The target was a bacterial ferritin-like domain-containing protein with the sequence: MQDALALLIRQLRGAYSGELAAGHAYRGHWRSVRDAAERERIRSIEGEEWHHRKLVGELLAQVGAKPSRVREAIFFVIGKTIAALCHVGGRFVPMYGAGKLERHNIVEYEDAAQYAARCGHDEMIECLLTMAETEWEHEQYFRERVGGHPLLRVFRLWDPPPPKETIRAKKRAA

The starting binder was a nanobody, numbered sequentially along its chain: QVQLQESGGGLVQAGGSLRLSCAASGNISDIYRMGWYRQAPGKEREFVAAIYSDGDIHYADSVKGRFTISRDNAKNTVYLQMNSLKPEDTAVYYCASDDGKYWGQGTQVTVSS

Predicted complex (target, then binder):
């Protein structure tokens, strides 16, 4: 069985670099969106991903760990590539991809909170669950933006997350 | 917890100006965005303007060129200068922090013809 602290550090390193990619990807995304309200909302989501990266970096430092330099370089390239592709994918594809990614991110932060609890870092749990709730709100936004689109016949809508309040309810039960 | 307090609403004739203020207090150190929204009777709440911690500013198309958002970091206060007001600007104006995580109570703006 892998040590809970090692799992937490792996999860935080993944999240730290993933937020770098997300930040750059969302920057390309909102710049490709014409509707002013949608542009501003996605711009605000970029800002929240930057903030999540700062928080995850602080959590990594708290456990004496550092980001992976190789992972940082790889995710930088991924983020820039996705940013560029937002300009050729039309409106639907970036919205759909963002929603699927956010669906995954909810679980990643929930798992990080579980690992923090298992290794005695209960002080991190509130921060991690708050980030999961923020990712939940992002997923809801993108799910709404793609709702009813004809391309859902091909791409198929991803599975929804549980209701937002379950994020904290699951943690208390655990 | 963040508390937002709006002020500056009121009644004004078309073509006039108003300046709204939104003072933020509480755990404000991590606020990265402050924004203004408005809701007219029978309509959905709509985005008006936002200012980010890096100075980036966004406006809705309907207010661009007439409204100016600004920030005084020393007072933790965001302002909305509304010029050349039109009757269609009549609404309750809400201040919001970040992506709508915290909301003010709203302030009524009424523009008479």
């Amino acid at each position: 069985m892998q040590d809970a602290l090692a799992l937490l550090i792996r999860q935080l390193r993944g999240a730290y670099s993933g937020e770098l990619a997300a930040g750059h990807a969302y920057r390309g995304h909102w710049r490709s969106v014409r509707d002013a309200a949608e542009r501003e909302r996605i711009r605000s989501i970029e800002g929240e991903e930057w903030h999540h990266r700062k928080l995850v970096g602080e959590l990594l430092a708290q456990v004496g760990a550092k980001p992976s330099r190789v992972r940082e370089a790889i995710f930088f390239v991924i983020g820039k590539t996705i940013a560029a592709l937002c300009h050729v994918g039309g409106r639907f594809v970036p919205m759909y991809g963002a929603g699927k990614l956010e669906r995954h991110n909810i679980v990643e932060y929930e798992d990080a909170a579980q690992y923090a609890a298992r290794c005695g870092h209960d002080e991190m749990i509130e921060c991690l669950l708050t980030m999961a709730e923020t990712e939940w709100e992002h997923e809801q936004y993108f799910r709404e933006r793609v709702g009813g689109h004809p391309l859902l016949r091909v791409f198929r809508l991803w599975d929804p997350p549980p209701p937002k309040e379950t994020i904290r309810a699951k943690k208390r039960a655990a | 917890q963040v508390q937002l307090q709006e002020s500056g609403g009121g009644l004004v004739q078309a073509g006039g100006s108003l300046r709204l203020s939104c003072a933020a207090s509480g755990n404000i150190s991590d606020i990265y965005r402050m924004g203004w929204y408005r809701q007219a009777p029978g309509k959905e709440r709509e985005f008006v303007a936002a200012i980010y911690s890096d100075g980036d500013i966004h406006y809705a198309d309907s207010v661009k060129g007439r409204f100016t958002i600004s920030r005084d970091n020393a007072k933790n206060t965001v302002y909305l200068q509304m010029n050349s007001l039109k009757p269609e600007d009549t609404a309750v104006y809400y201040c919001a922090s970040d992506d709508g995580k915290y909301w003010g109570q709203g302030t009524q703006v009424t523009v008479s013809s």

All structures and changes in binding described here were predicted by computation, not observed in experiments.

## Round 1: Ala50

Isoleucine in place of Ala50, in the binder's CDR2, was predicted to hurt binding severely. The alanine had only grazed target Glu40, and with isoleucine no reliable complex could be modelled. A branched side chain may have been too bulky for the space beside that glutamate. The starting design remained the running best.

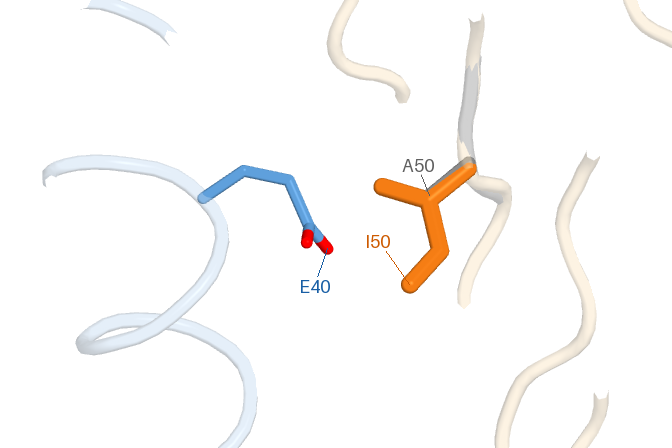
Isoleucine (orange) in place of Ala50 (gray), laid onto the earlier pose beside target Glu40 (blue). Only one of the repeated predictions is pictured each time, with dashes for its possible hydrogen bonds; the text follows the consensus of the predictions, so the two can differ.

## Round 2: Tyr52 and Asp99

Phenylalanine in place of Tyr52 (CDR2) and tryptophan in place of Asp99 (CDR3) made the nanobody a far worse predicted binder, and were discarded. Tyr52 had hydrogen-bonded to target Glu40 and the backbone of Ser44, while Asp99 had formed a salt bridge with target Arg41 and a hydrogen bond with Ser44. The variant had no dependable placement. Both swaps removed polar groups used at the interface, so either could have been responsible.

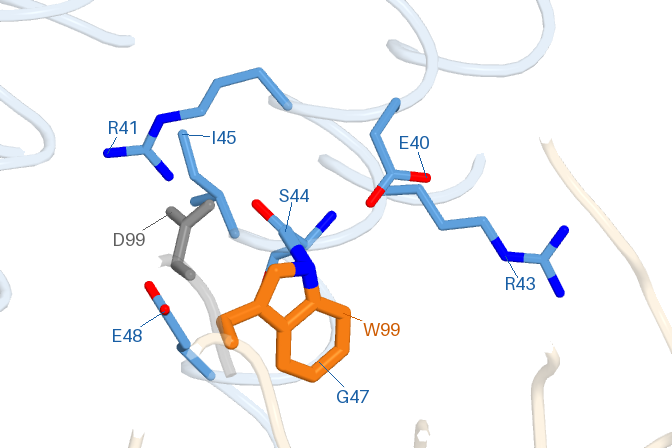
Tryptophan in place of Asp99, with target residues including Arg41, Ser44 and Glu48.

## Round 3: Tyr32

After phenylalanine was put in place of Tyr32 in CDR1, predicted affinity improved. The new ring still lay against target Gly47 and Glu48, but the tyrosine's hydrogen bonds to Glu48 and the Ser44 backbone were gone. Ring packing therefore seemed to be what mattered, and the hydroxyl may not have repaid the cost of shedding its water. This variant became the running best.

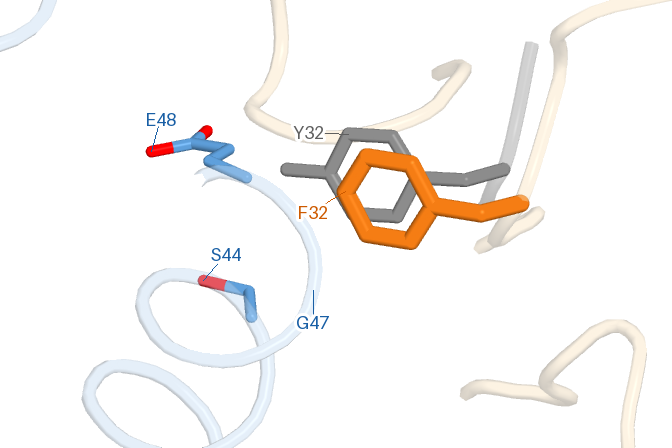
Phenylalanine in place of Tyr32, with target Ser44, Gly47 and Glu48.

## Round 4: Ala50 and Tyr59

Upon the introduction of glycine in place of Ala50 and tryptophan in place of Tyr59, both in CDR2, the complex was predicted to form far less readily. In the running best, Ala50 rested against target Glu40 and Tyr59 only brushed target Ala36. No convincing pose emerged, and the pair was dropped. Glycine may have removed packing and loosened the backbone, or tryptophan may have fitted poorly.

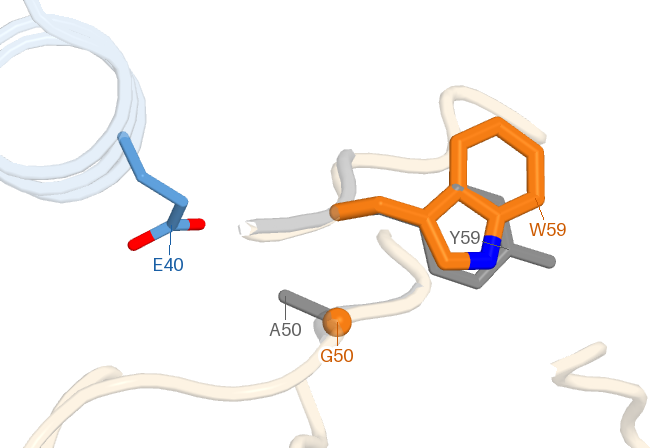
Glycine in place of Ala50 and tryptophan in place of Tyr59, laid onto the earlier pose with target Glu40.

## Round 5: Asp30

With tryptophan in place of Asp30 in CDR1, modelled binding weakened sharply. The aspartate had lain against target His51 and paired with the positive charge of Lys54. A large neutral ring cannot supply that salt bridge, which may explain why the variant found no clear position on the target. Asp30 was retained.

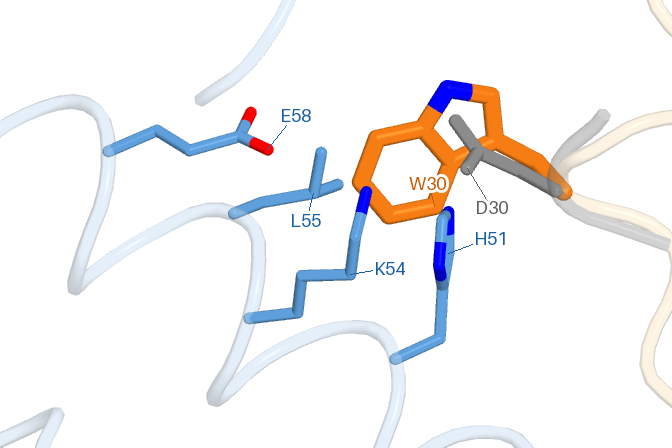
Tryptophan in place of Asp30, laid onto the earlier pose with target His51, Lys54, Leu55 and Glu58.

## Round 6: His58

Phenylalanine in place of His58, in CDR2, was predicted to help binding greatly. Like the histidine, it nestled against target Trp30, Glu40 and Arg43, and it also reached Arg39. Nearby, binder Tyr52 gained a hydrogen bond to the backbone of target Glu40. A tryptophan ring and the carbon stems of charged residues can offer a fairly nonpolar surface, which probably suited phenylalanine better than the more polar histidine. The swap joined Phe32 in the running best.

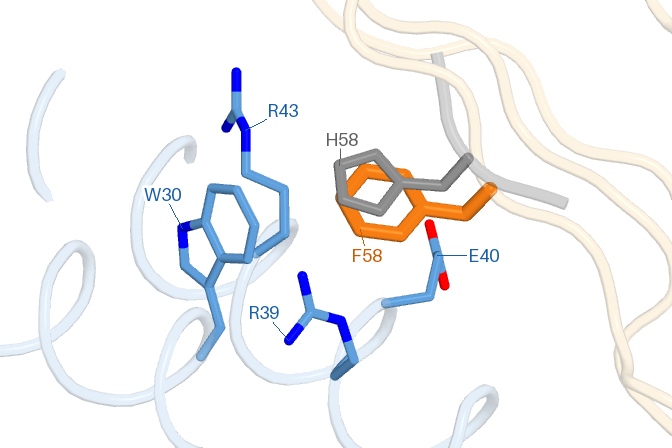
Phenylalanine in place of His58, with target Trp30, Arg39, Glu40 and Arg43.

## Round 7: Asp56

Tyrosine in place of Asp56, in CDR2, made the nanobody bind far worse in the prediction. The aspartate had formed a salt bridge with target Arg43, and the variant could not be placed with any certainty. Although binder Asp54 paired with the same arginine, it apparently could not compensate for the lost charge or the added bulk. The swap was set aside.

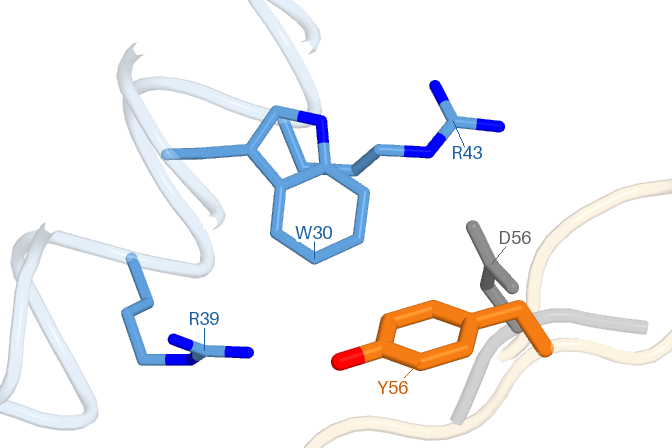
Tyrosine in place of Asp56, laid onto the earlier pose with target Trp30, Arg39 and Arg43.

## Round 8: Arg33 and Tyr59

After tyrosine was put in place of Arg33 (CDR1) and arginine in place of Tyr59, computed affinity was greatly reduced. Arg33 had made a salt bridge with target Glu40, whereas Tyr59 had scarcely met target Ala36. Loss of the bridge was a plausible cause, but with simultaneous swaps and no trustworthy pose it could not be singled out. Neither swap was kept.

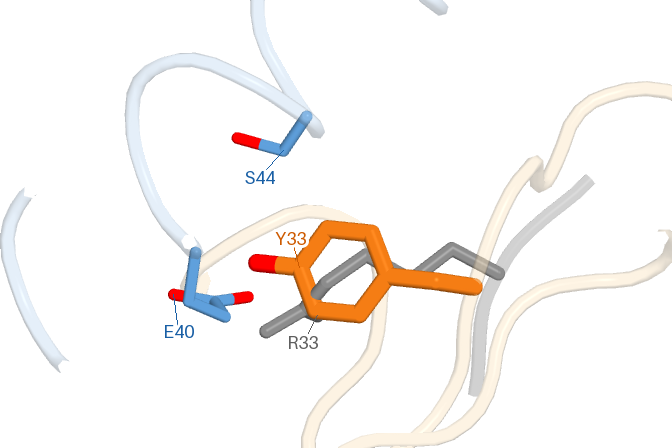
Tyrosine in place of Arg33, with target Glu40 and Ser44.

## Round 9: Arg33 and Tyr52

Once isoleucine stood in place of Arg33 and aspartate in place of Tyr52, the complex was expected to form much less readily. Both original residues had engaged target Glu40, the arginine by charge and the tyrosine by hydrogen bonding and packing. The swaps removed a positive charge and added a negative one near that glutamate, which may have turned attraction into repulsion. No credible pose was obtained, and the running best stood.

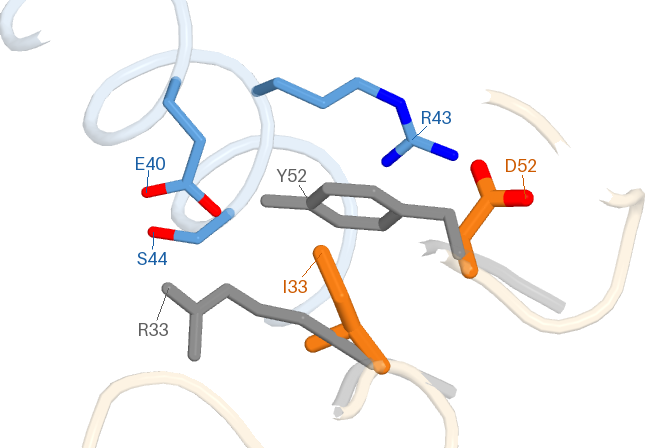
Isoleucine in place of Arg33 and aspartate in place of Tyr52, laid onto the earlier pose with target Glu40, Arg43 and Ser44.

## Round 10: Ala50 and Tyr52

With lysine in place of Ala50 and asparagine in place of Tyr52, predicted binding weakened. Both positions had previously touched target Glu40, but the nanobody now adopted a different pose. Lys50 lay against target Pro162 and Thr166 and hydrogen-bonded to the latter, while Asn52 bonded to that threonine's backbone. The move suggested that the pair fitted the original site poorly, even though lysine's charge complements glutamate. The variant was not carried forward.

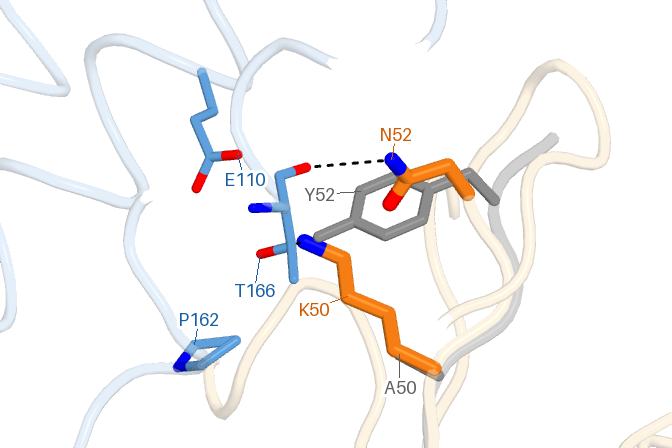
Lysine in place of Ala50 and asparagine in place of Tyr52, with the old binder laid onto the new pose near target Glu110, Pro162 and Thr166.

## Round 11: Arg33

Asparagine in place of Arg33 was predicted to hurt binding badly. The salt bridge with target Glu40 gave way to a hydrogen bond. Binder Phe47 gained contact with target Ala37, but binder Asp99 now sat near the like charge of Glu40, and binder Asp30 lost its bridge to target Lys54. This isolated swap suggested that a short neutral amide could not replace a long positive side chain, and Arg33 stayed.

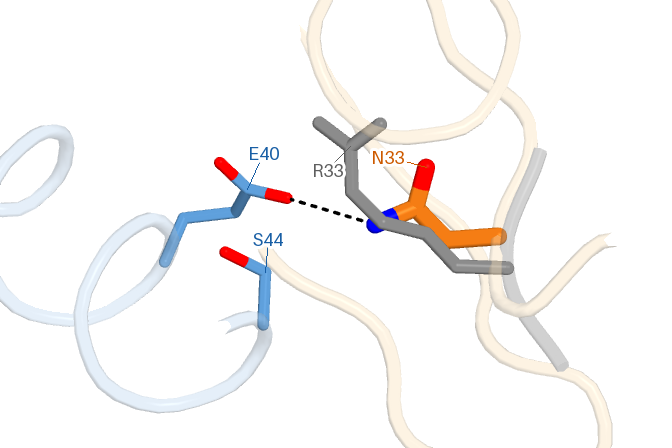
Asparagine in place of Arg33, with target Glu40 and Ser44.

## Round 12: Tyr52

Threonine in place of Tyr52 made the nanobody a much poorer predicted binder. The tyrosine had lain across target Glu40, Arg43 and Ser44, hydrogen-bonding to the Glu40 side chain and to the backbone at Glu40 and Ser44. Threonine also carries a hydroxyl, but probably lacked the reach and flat surface needed here. The variant had no well-defined pose and was rejected.

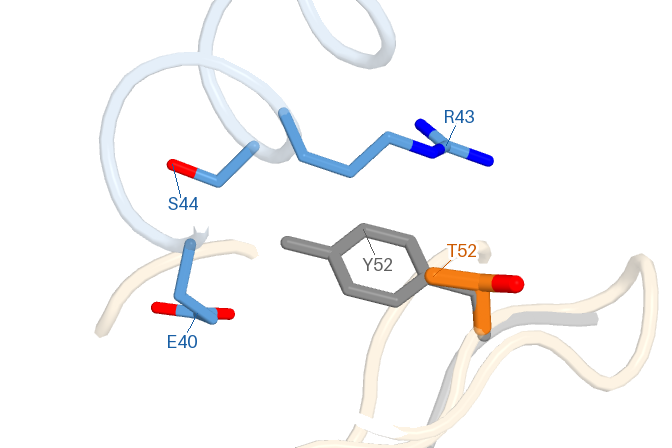
Threonine in place of Tyr52, laid onto the earlier pose with target Glu40, Arg43 and Ser44.

## Round 13: Tyr52 and Tyr59

After phenylalanine was put in place of Tyr52 and glycine in place of Tyr59, predicted affinity fell steeply. Phenylalanine preserved the ring but lacked the hydroxyl for bonding to target Glu40 and Ser44, and no reliable complex emerged. As in round 2, this was consistent with a need for that hydroxyl. However, glycine might have destabilised CDR2, even though Tyr59 hardly contacted the target. Both tyrosines were retained.

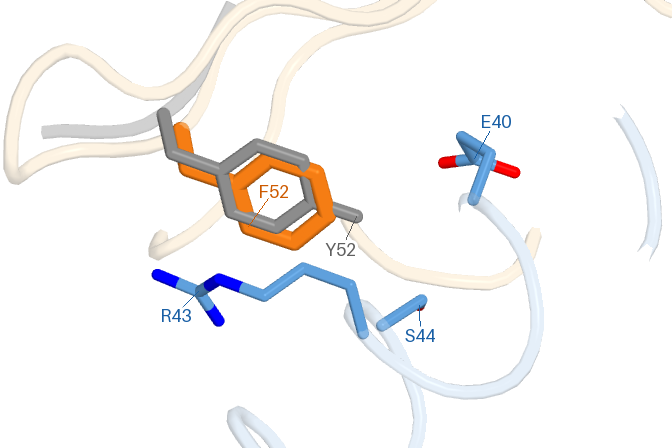
Phenylalanine in place of Tyr52, with target Glu40, Arg43 and Ser44.

## Round 14: Arg33 and Asp99

With lysine in place of Arg33 and asparagine in place of Asp99, modelled binding held roughly steady. Lysine preserved the salt bridge to target Glu40, supporting the inference that position 33 needed a positive charge. Asn99 kept the hydrogen bond to target Ser44 and replaced a like-charge approach to Glu48 with a hydrogen bond. That apparent relief brought no net gain, although opposing effects of the swaps could have cancelled. The running best was unchanged.

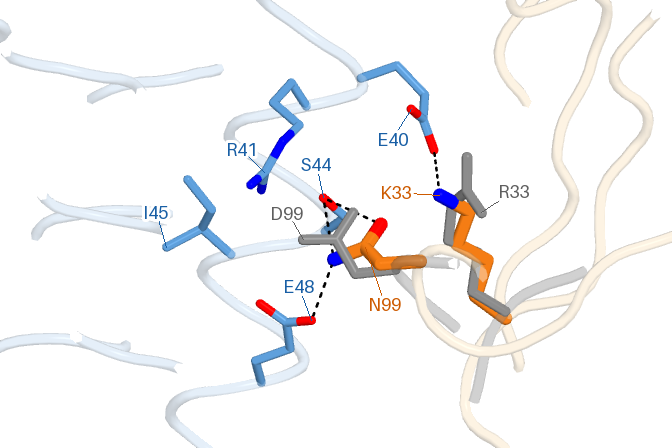
Lysine in place of Arg33 and asparagine in place of Asp99, with target residues including Glu40, Ser44 and Glu48.

## Round 15: Asp98 and Gly100

Asparagine in place of Asp98 and arginine in place of Gly100, both in CDR3, were predicted to help binding. Neither original residue had touched the target consistently. Asn98 only skimmed target Glu48 and Arg100 approached the like charge of target Arg41, so their own contacts did not explain the gain.

Elsewhere, binder Phe32 reached target His51, and binder Asp99 gained packing with target Ser44 and a backbone hydrogen bond to Glu48, while binder Phe58 lost touch with target Arg39. The swaps may have reseated the loop or made its charge more agreeable to nearby glutamates. Neither could be credited alone, and both entered the running best.

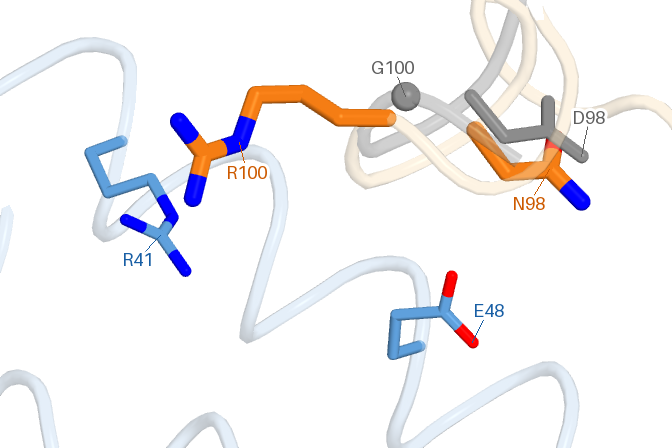
Asparagine in place of Asp98 and arginine in place of Gly100, with target Arg41 and Glu48.

## Round 16: Tyr52 and Phe58

Upon the introduction of leucine in place of Tyr52 and methionine in place of Phe58, the complex was predicted to form far less readily. Between them, the rings had covered target Trp30, Glu40, Arg43 and Ser44. Their replacements were hydrophobic but offered neither flat faces nor tyrosine's hydroxyl, which may explain the absence of a convincing pose. The pair was discarded.

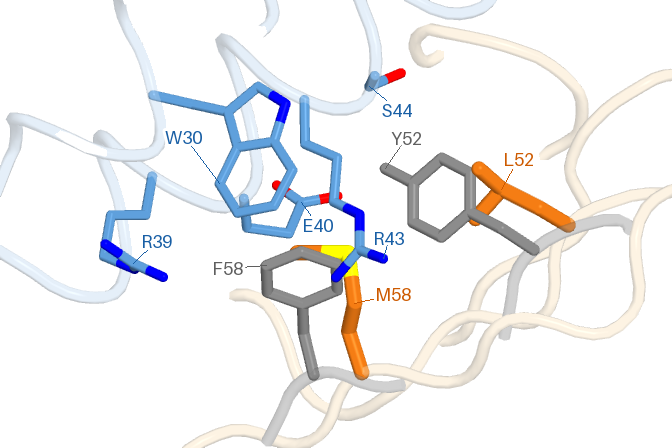
Leucine in place of Tyr52 and methionine in place of Phe58, with target Trp30, Arg39, Glu40, Arg43 and Ser44.

## The resulting design

The best design overall came from round 15. It carried phenylalanine in place of both Tyr32 and His58, asparagine in place of Asp98 and arginine in place of Gly100. Its interface was modelled with confidence, and it was predicted to bind far better than the starting nanobody.

Its sequence was: QVQLQESGGGLVQAGGSLRLSCAASGNISDIFRMGWYRQAPGKEREFVAAIYSDGDIFYADSVKGRFTISRDNAKNTVYLQMNSLKPEDTAVYYCASNDRKYWGQGTQVTVSS

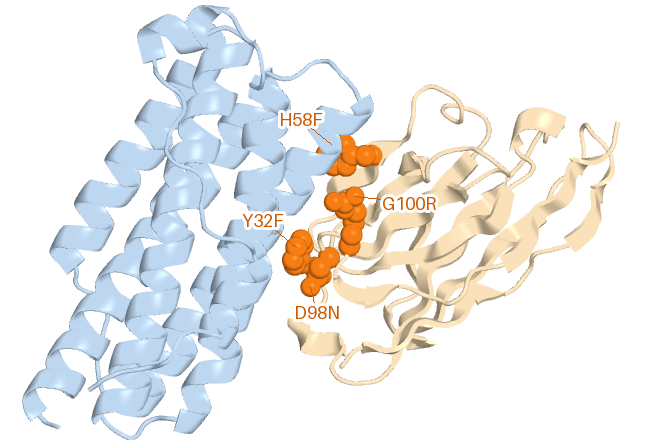
The final complex, with the target in pale blue, the binder in pale orange and the side chains that differ from the start as orange spheres.

The predictions favoured a binder that matched the charges along the target's helical surface. Binder Asp30 paired with target Lys54, binder Asp54 and Asp56 with target Arg43, and a positive side chain at position 33 with target Glu40. In the final model, binder Asp99 bridged to target Arg41 and hydrogen-bonded to Ser44 and His138, although asparagine had been tolerated there alongside Lys33. Its neighbours Asn98 and Arg100 were favoured as a pair, probably for indirect reasons.

Among the aromatic positions, phenylalanine was preferred at 32, against target Gly47, Glu48 and His51, and at 58, against target Trp30, Glu40 and Arg43. Tyrosine was preferred at 52, where it both packed and hydrogen-bonded, and every variant lacking it fared worse. The predictions argued against replacing that tyrosine, removing the positive charge at 33, exchanging the aspartates at 30 or 56 for bulky rings, or departing from the small alanine at 50.